# Antibody substitutions against a DUF5659 domain-containing protein

The target was a DUF5659 domain-containing protein from Desulfosarcina alkanivorans.

Target sequence: MSVQSQRLETTDIYKSAVFLCNGGRLAGVRFKERKRGIVSFLIEGDGILQVDLDYRNGSAQVNALQLRHTLNHLRDVLFTRLREQGERKHGNRTGGHRSGQAY

Starting antibody Fv, numbered sequentially along each chain: VH: QVQLLESGGKLVKPGGSLRLSCAASGFSLSSSSMIWIRQAPGKGLEWISYISKSGDYIIYADSLMGRFTISRDNAKNSLYLQMNSLRTEDTAVYYCARGHVGKDKETGRLKYDVHWGQGTLVTVSS VL: DIVMTQSPLSLPVTPGEPASISCRSSQSLLFQLGMQLLEWYLQKPGQSPQLLIYLASIRASGVPDRFSGSGSGTDFTLKISRVEAEDAGVYYCMQSYDRPHTFGGGTKVEIK

All structures and binding outcomes here were computed, not measured.

## Light Gln32Pro

Light Gln32Pro, in CDR-L1, gave a predicted gain over the start. Glutamine had hydrogen-bonded to the backbone of target Gly37 and touched Leu78. Proline instead lay against target Gly37 and Val39, while light Phe31 picked up Leu78. A rigid, nonpolar ring may have suited this greasy patch, although heavy Tyr50 and light Arg99 each lost a hydrogen bond. The substitution was kept.

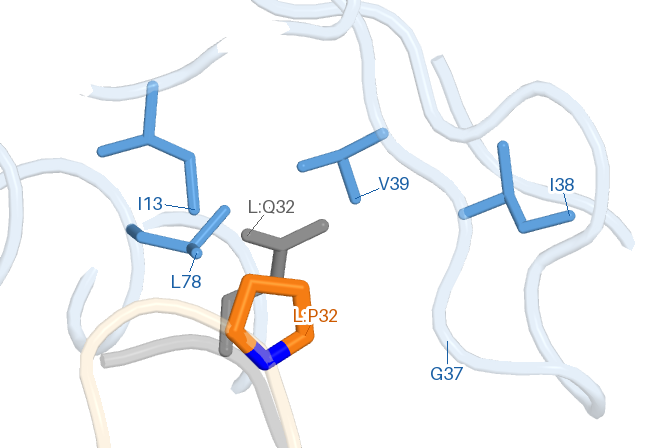
Light Gln32Pro near target Gly37, Val39 and Leu78, with the old side chain gray, the new one orange and target residues blue. Throughout, dashed lines are the polar contacts of just the one model drawn; the discussion ignores those that don't recur across predictions.

## Heavy Ser52Tyr and Tyr57Asp

Heavy Ser52Tyr and Tyr57Asp, both in CDR-H2, ranked higher and were carried forward. Ser52 had touched target Glu87, whereas tyrosine stretched along Arg83 through Gly86. Asp57 retained its predecessor's contact with target Gly86. The binder shifted, and heavy Ser33, Tyr50 and Ser54 gained hydrogen bonds to the target backbone at Arg83 or Glu84. Broader coverage of this helix end probably helped.

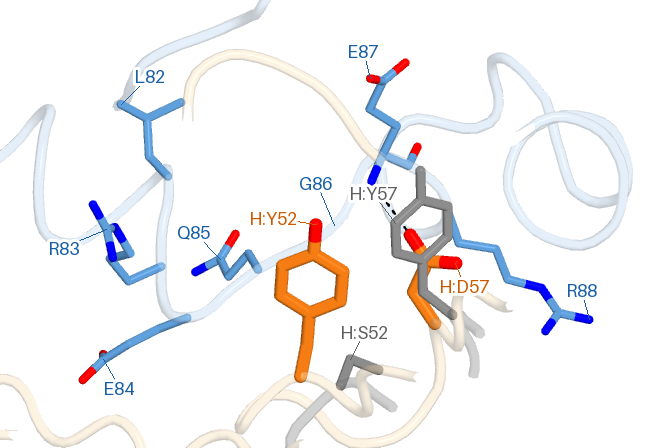
Heavy Ser52Tyr and Tyr57Asp beside target Leu82 through Arg88.

## Heavy Lys53Arg

Heavy Lys53Arg, in CDR-H2, left the ranking essentially unchanged. Both side chains rested on target Glu84 and formed a salt bridge with it, suggesting that either positive residue would serve. Lysine stayed.

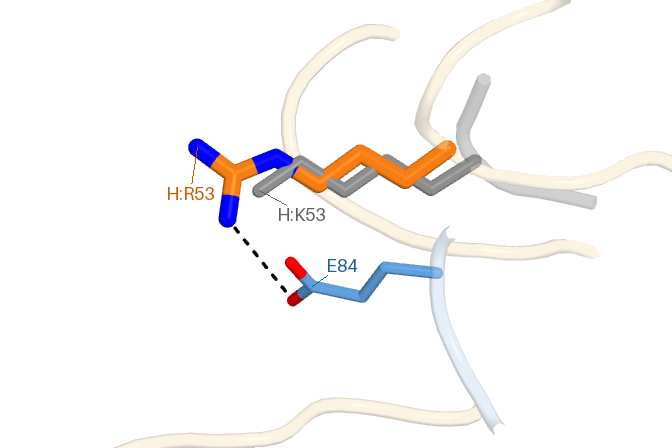
Heavy Lys53Arg beside target Glu84.

## Heavy Tyr52His

Heavy Tyr52His was computed to be unfavorable. Histidine hydrogen-bonded to the backbone of target Glu84 but gave up tyrosine's packing along Arg83 through Gly86. The binder moved, and heavy Ser33 and Ser54 lost backbone partners. The larger ring apparently held CDR-H2 in place better, and it was retained.

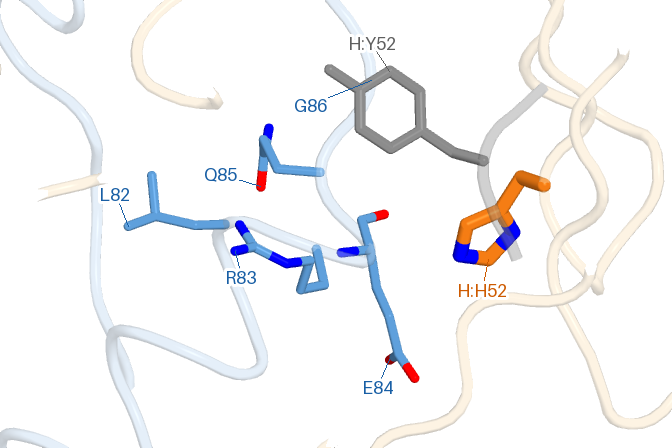
Heavy Tyr52His beside target Leu82 through Gly86.

## Heavy Arg109Lys with light Phe31Tyr, Leu33Phe and Ser96Ala

Combining heavy Arg109Lys with light Phe31Tyr, Leu33Phe and Ser96Ala produced a predicted gain and became the best design so far. In CDR-L1, Tyr31 kept much of phenylalanine's packing and added a hydrogen bond to the backbone of target Arg34. Phe33 preserved leucine's contacts with target Ile13, Leu74, Arg75 and Leu78 and also reached Phe41, plausibly filling that hydrophobic pocket more completely.

In CDR-H3, Lys109 made no lasting contact, giving up both a salt bridge with target Asp76 and a repulsive approach to Arg75. In CDR-L3, Ala96 lost serine's hydrogen bond to target Arg83. The binder also shifted, and no single substitution could be credited.

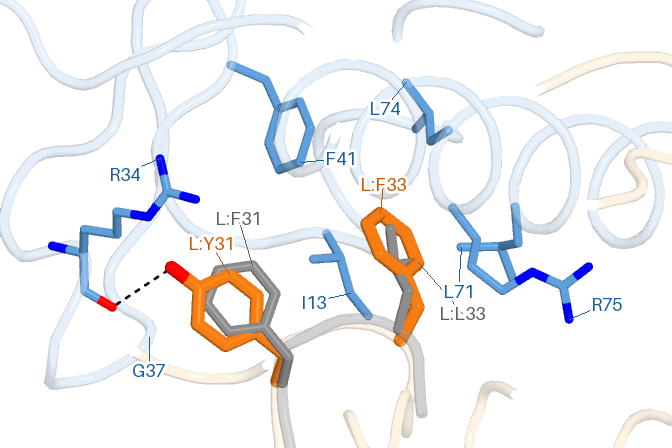
Light Phe31Tyr and Leu33Phe among target Ile13, Arg34, Gly37, Phe41, Leu74 and Arg75.

## Heavy Tyr50Glu and Tyr112Ile with light Met35Glu and Tyr97Asp

Heavy Tyr50Glu and Tyr112Ile with light Met35Glu and Tyr97Asp ranked far lower than the best design so far and were dropped. The complex could not be modelled reliably. Previously, heavy Tyr50 (CDR-H2) and light Tyr97 (CDR-L3) had bonded to the target backbone, while heavy Tyr112 (CDR-H3) and light Met35 (CDR-L1) covered target Phe79. Removing aromatic rings and placing charge against a hydrophobic helix face could both have hurt.

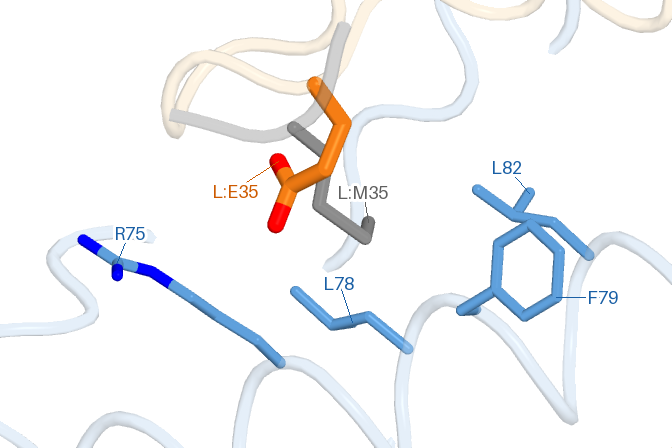
Light Met35Glu beside target Arg75, Leu78, Phe79 and Leu82.

## Light Tyr31Gly, Phe33Pro, Tyr54Val and Leu55Tyr

A large predicted loss followed light Tyr31Gly, Phe33Pro, Tyr54Val and Leu55Tyr, so none was kept. No trustworthy placement emerged. Glycine and proline removed the CDR-L1 rings around target Leu78, while the other substitutions altered framework Tyr54 and CDR-L2 Leu55, both formerly against target Phe79. Lost hydrophobic packing was a likely cause.

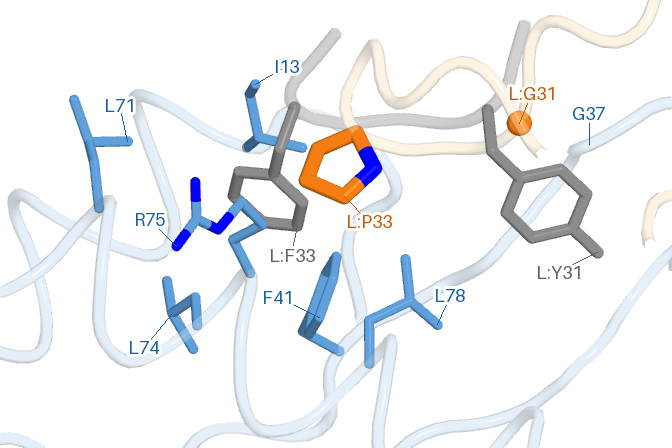
Light Tyr31Gly and Phe33Pro, laid onto the earlier design's pose, near target Ile13, Gly37, Phe41 and Leu78.

## Heavy Ser33Val, Tyr52Ser and Tyr112Leu with light Met35Leu

Heavy Ser33Val, Tyr52Ser and Tyr112Leu with light Met35Leu ranked lower and were set aside. Both leucines preserved their predecessors' contacts, including target Phe79. In CDR-H1, Val33 touched target Glu84 but lacked serine's hydroxyl for bonding to the Arg83 backbone. Heavy Ser52 only grazed target Glu84, and heavy Ser54 lost its hydrogen bonds there. A looser hold on the helix end seemed the likelier explanation.

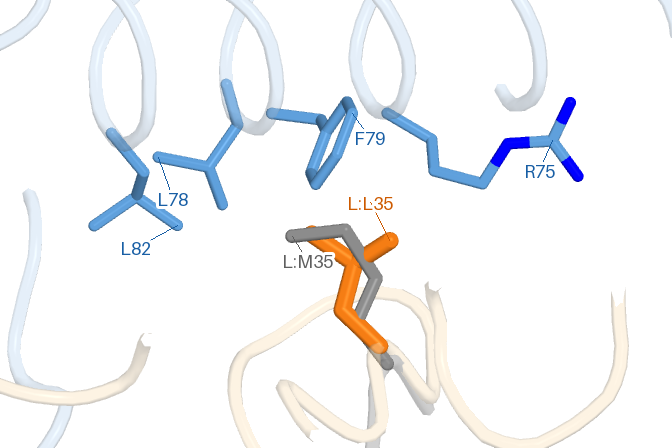
Light Met35Leu beside target Arg75, Leu78, Phe79 and Leu82.

## Heavy Tyr112Gln with light Tyr31Gln, Phe33Tyr and Arg99Asn

Heavy Tyr112Gln with light Tyr31Gln, Phe33Tyr and Arg99Asn was computed to be strongly unfavorable and was discarded. In the shifted complex, heavy Gln112 still touched target Phe79 and hydrogen-bonded to Arg83. Light Gln31 traded hydrophobic packing for bonds to the backbone of target Arg36 and Gly37, and light Tyr33 bonded to that of Thr11 and Val39. In CDR-L3, Asn99 lost arginine's salt bridge with target Glu87. The new hydrogen bonds apparently could not offset the losses.

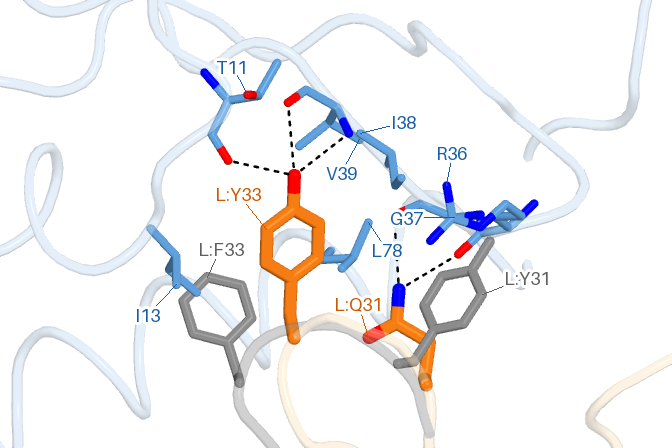
Light Tyr31Gln and Phe33Tyr near target Thr11, Ile13, Arg36, Gly37, Val39 and Leu78.

## Heavy Val101His

Heavy Val101His, in CDR-H3, brought a predicted loss. Histidine kept valine's contacts with target Phe79, Thr80 and Arg83 and added a hydrogen bond to Glu84. However, heavy Ser54 lost its bonds to the backbone of that glutamate. The bulkier ring may have disturbed this neighboring arrangement, and valine remained.

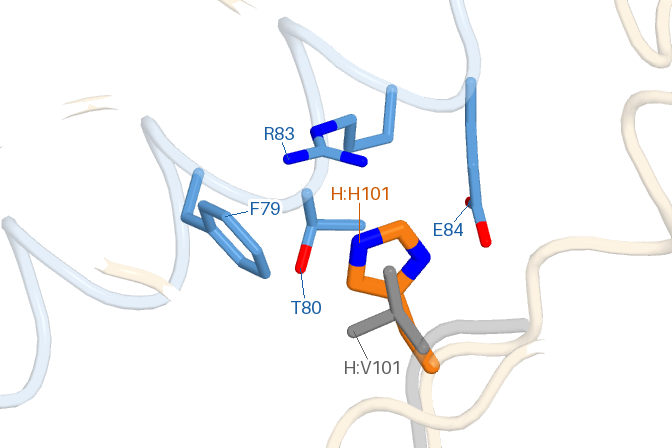
Heavy Val101His beside target Phe79, Thr80, Arg83 and Glu84.

## Heavy Ser54Gly and light Ala96Asn

Heavy Ser54Gly with light Ala96Asn ranked about level with the best design so far, which stood. Glycine lost serine's hydrogen bonds to target Glu84, while asparagine packed against and bonded to target Arg83, which alanine had scarcely reached. The effects may have cancelled, or both may have been small.

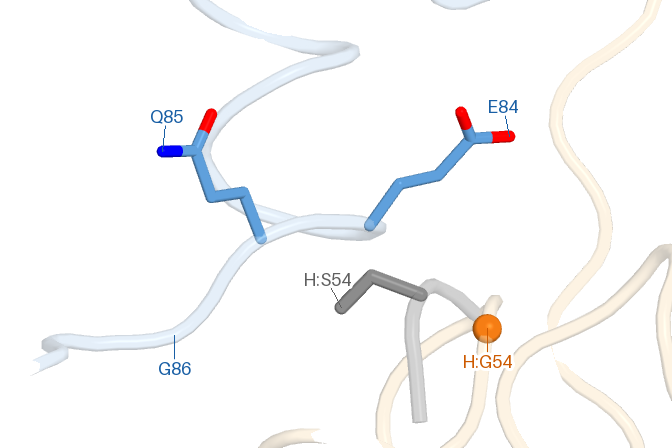
Heavy Ser54Gly near target Glu84, Gln85 and Gly86.

## Light Tyr31Asn and Phe33His

Light Tyr31Asn and Phe33His ranked far lower and were not adopted. With no dependable model of the complex, their contacts were unknown. Smaller, more polar side chains probably suited neither Tyr31's site on target Val39, Leu78 and Leu82 nor Phe33's pocket by Ile13, Phe41 and Leu74.

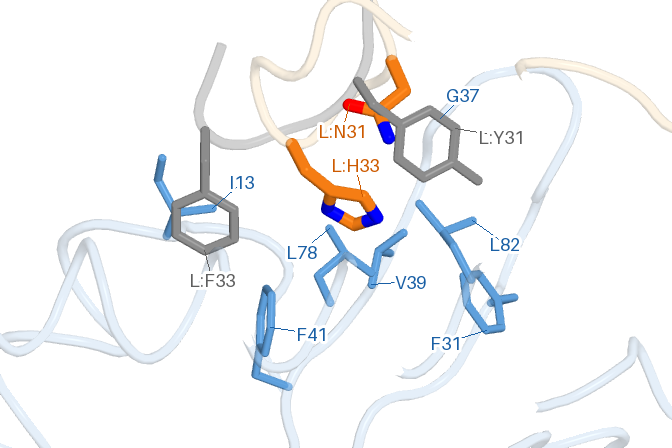
Light Tyr31Asn and Phe33His, laid onto the earlier design's pose, near target Ile13, Val39, Phe41, Leu78 and Leu82.

## Heavy Ser33Ala and Asp56Asn with light Tyr31Arg and Leu55Val

Heavy Ser33Ala and Asp56Asn with light Tyr31Arg and Leu55Val gave a large predicted loss and were abandoned. Light Arg31 retained only target Leu82 from tyrosine's partners, and heavy Ala33 lost the bond to the target Arg83 backbone. Light Val55 still met target Phe79, while heavy position 56, in CDR-H2, went from marginal contact to nothing stable. The binder shifted, perhaps because it was weakened at both sites of lost bonding.

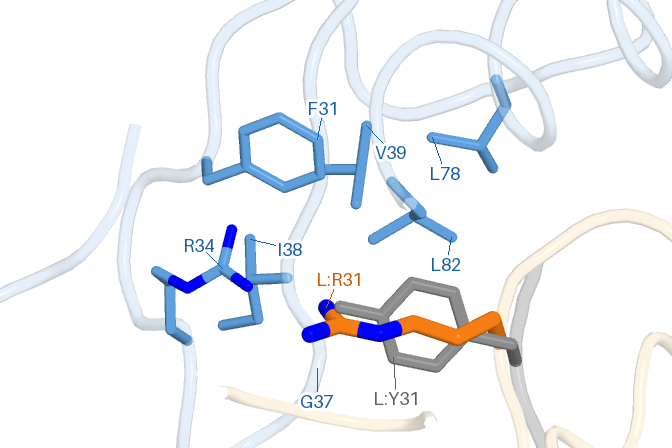
Light Tyr31Arg near target Arg34, Gly37, Val39, Leu78 and Leu82.

## Heavy Tyr50Phe and light Phe33Tyr

Heavy Tyr50Phe with light Phe33Tyr was computed to be highly unfavorable, and neither was retained. Without its hydroxyl, heavy position 50 no longer bonded to the target Arg83 backbone. Light Tyr33 bonded to the backbone of target Thr11 but left Leu74, and light Tyr97 lost its bond to target Gly37. Either removing an anchoring hydroxyl or adding one to a hydrophobic pocket could have been costly.

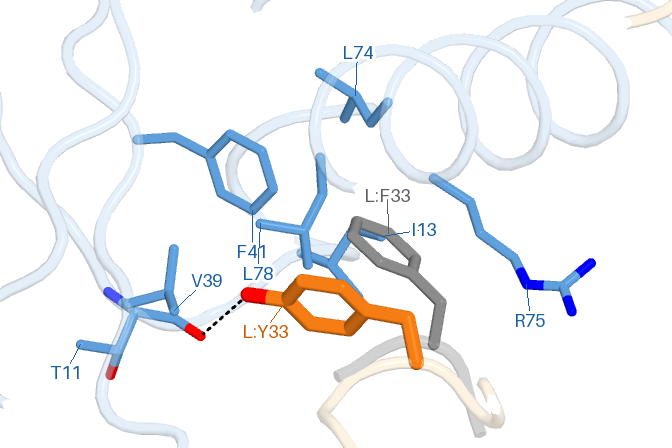
Light Phe33Tyr among target Thr11, Ile13, Phe41, Leu74, Arg75 and Leu78.

## Heavy Ser54Thr and Asp56Ser

Heavy Ser54Thr and Asp56Ser ranked lower and were left out. Thr54 lost serine's bonds to target Glu84, and Ser56, like the aspartate, merely brushed the target. The binder moved, and heavy Ser33, Tyr50 and Tyr52 lost their hold on target Arg83. Since glycine at 54 had been tolerated in another pairing, this wider disruption may have mattered more than the local bonds.

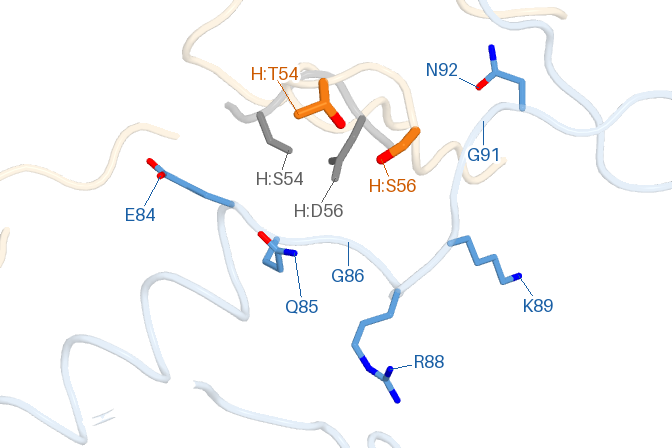
Heavy Ser54Thr and Asp56Ser near target Glu84, Gln85, Gly86 and Asn92.

## The overall best design

The best design carried heavy Ser52Tyr, Tyr57Asp and Arg109Lys with light Phe31Tyr, Gln32Pro, Leu33Phe and Ser96Ala. It ranked far higher than the start, with a confidently predicted interface.

Final sequence: VH: QVQLLESGGKLVKPGGSLRLSCAASGFSLSSSSMIWIRQAPGKGLEWISYIYKSGDDIIYADSLMGRFTISRDNAKNSLYLQMNSLRTEDTAVYYCARGHVGKDKETGKLKYDVHWGQGTLVTVSS VL: DIVMTQSPLSLPVTPGEPASISCRSSQSLLYPFGMQLLEWYLQKPGQSPQLLIYLASIRASGVPDRFSGSGSGTDFTLKISRVEAEDAGVYYCMQAYDRPHTFGGGTKVEIK

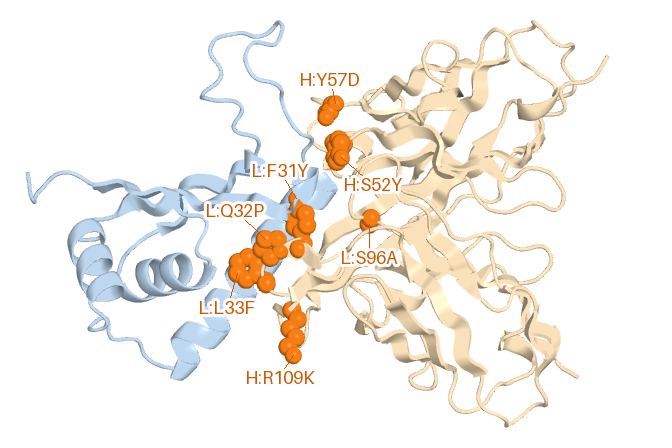
The whole final complex, with the target pale blue, the binder pale orange and side chains differing from the start as orange spheres.

## What this target wants from a binder

The predictions favored light Tyr31, Pro32 and Phe33 over the hydrophobic surface around target Ile13, Val39, Phe41, Leu74, Leu78 and Leu82. Every design that replaced either aromatic residue fell sharply, although always alongside other substitutions. Target Phe79 was covered by nonpolar or aromatic side chains at light 35, 54 and 55 and heavy 101, 110 and 112.

At the helix end, the models favored heavy Tyr52 along target Arg83 through Gly86, with hydroxyls at heavy 33 and 50 reaching the Arg83 backbone. Salt bridges joined heavy Lys53 to target Glu84, and light Glu39, Asp98 and Arg99 to target Arg83, Lys35 and Glu87, respectively.

The predictions argued against shrinking the key rings, putting charged or polar groups on the hydrophobic face, and placing histidine at heavy 52 or 101. A new hydrogen bond was no guarantee of a predicted gain when existing packing or backbone bonds were lost.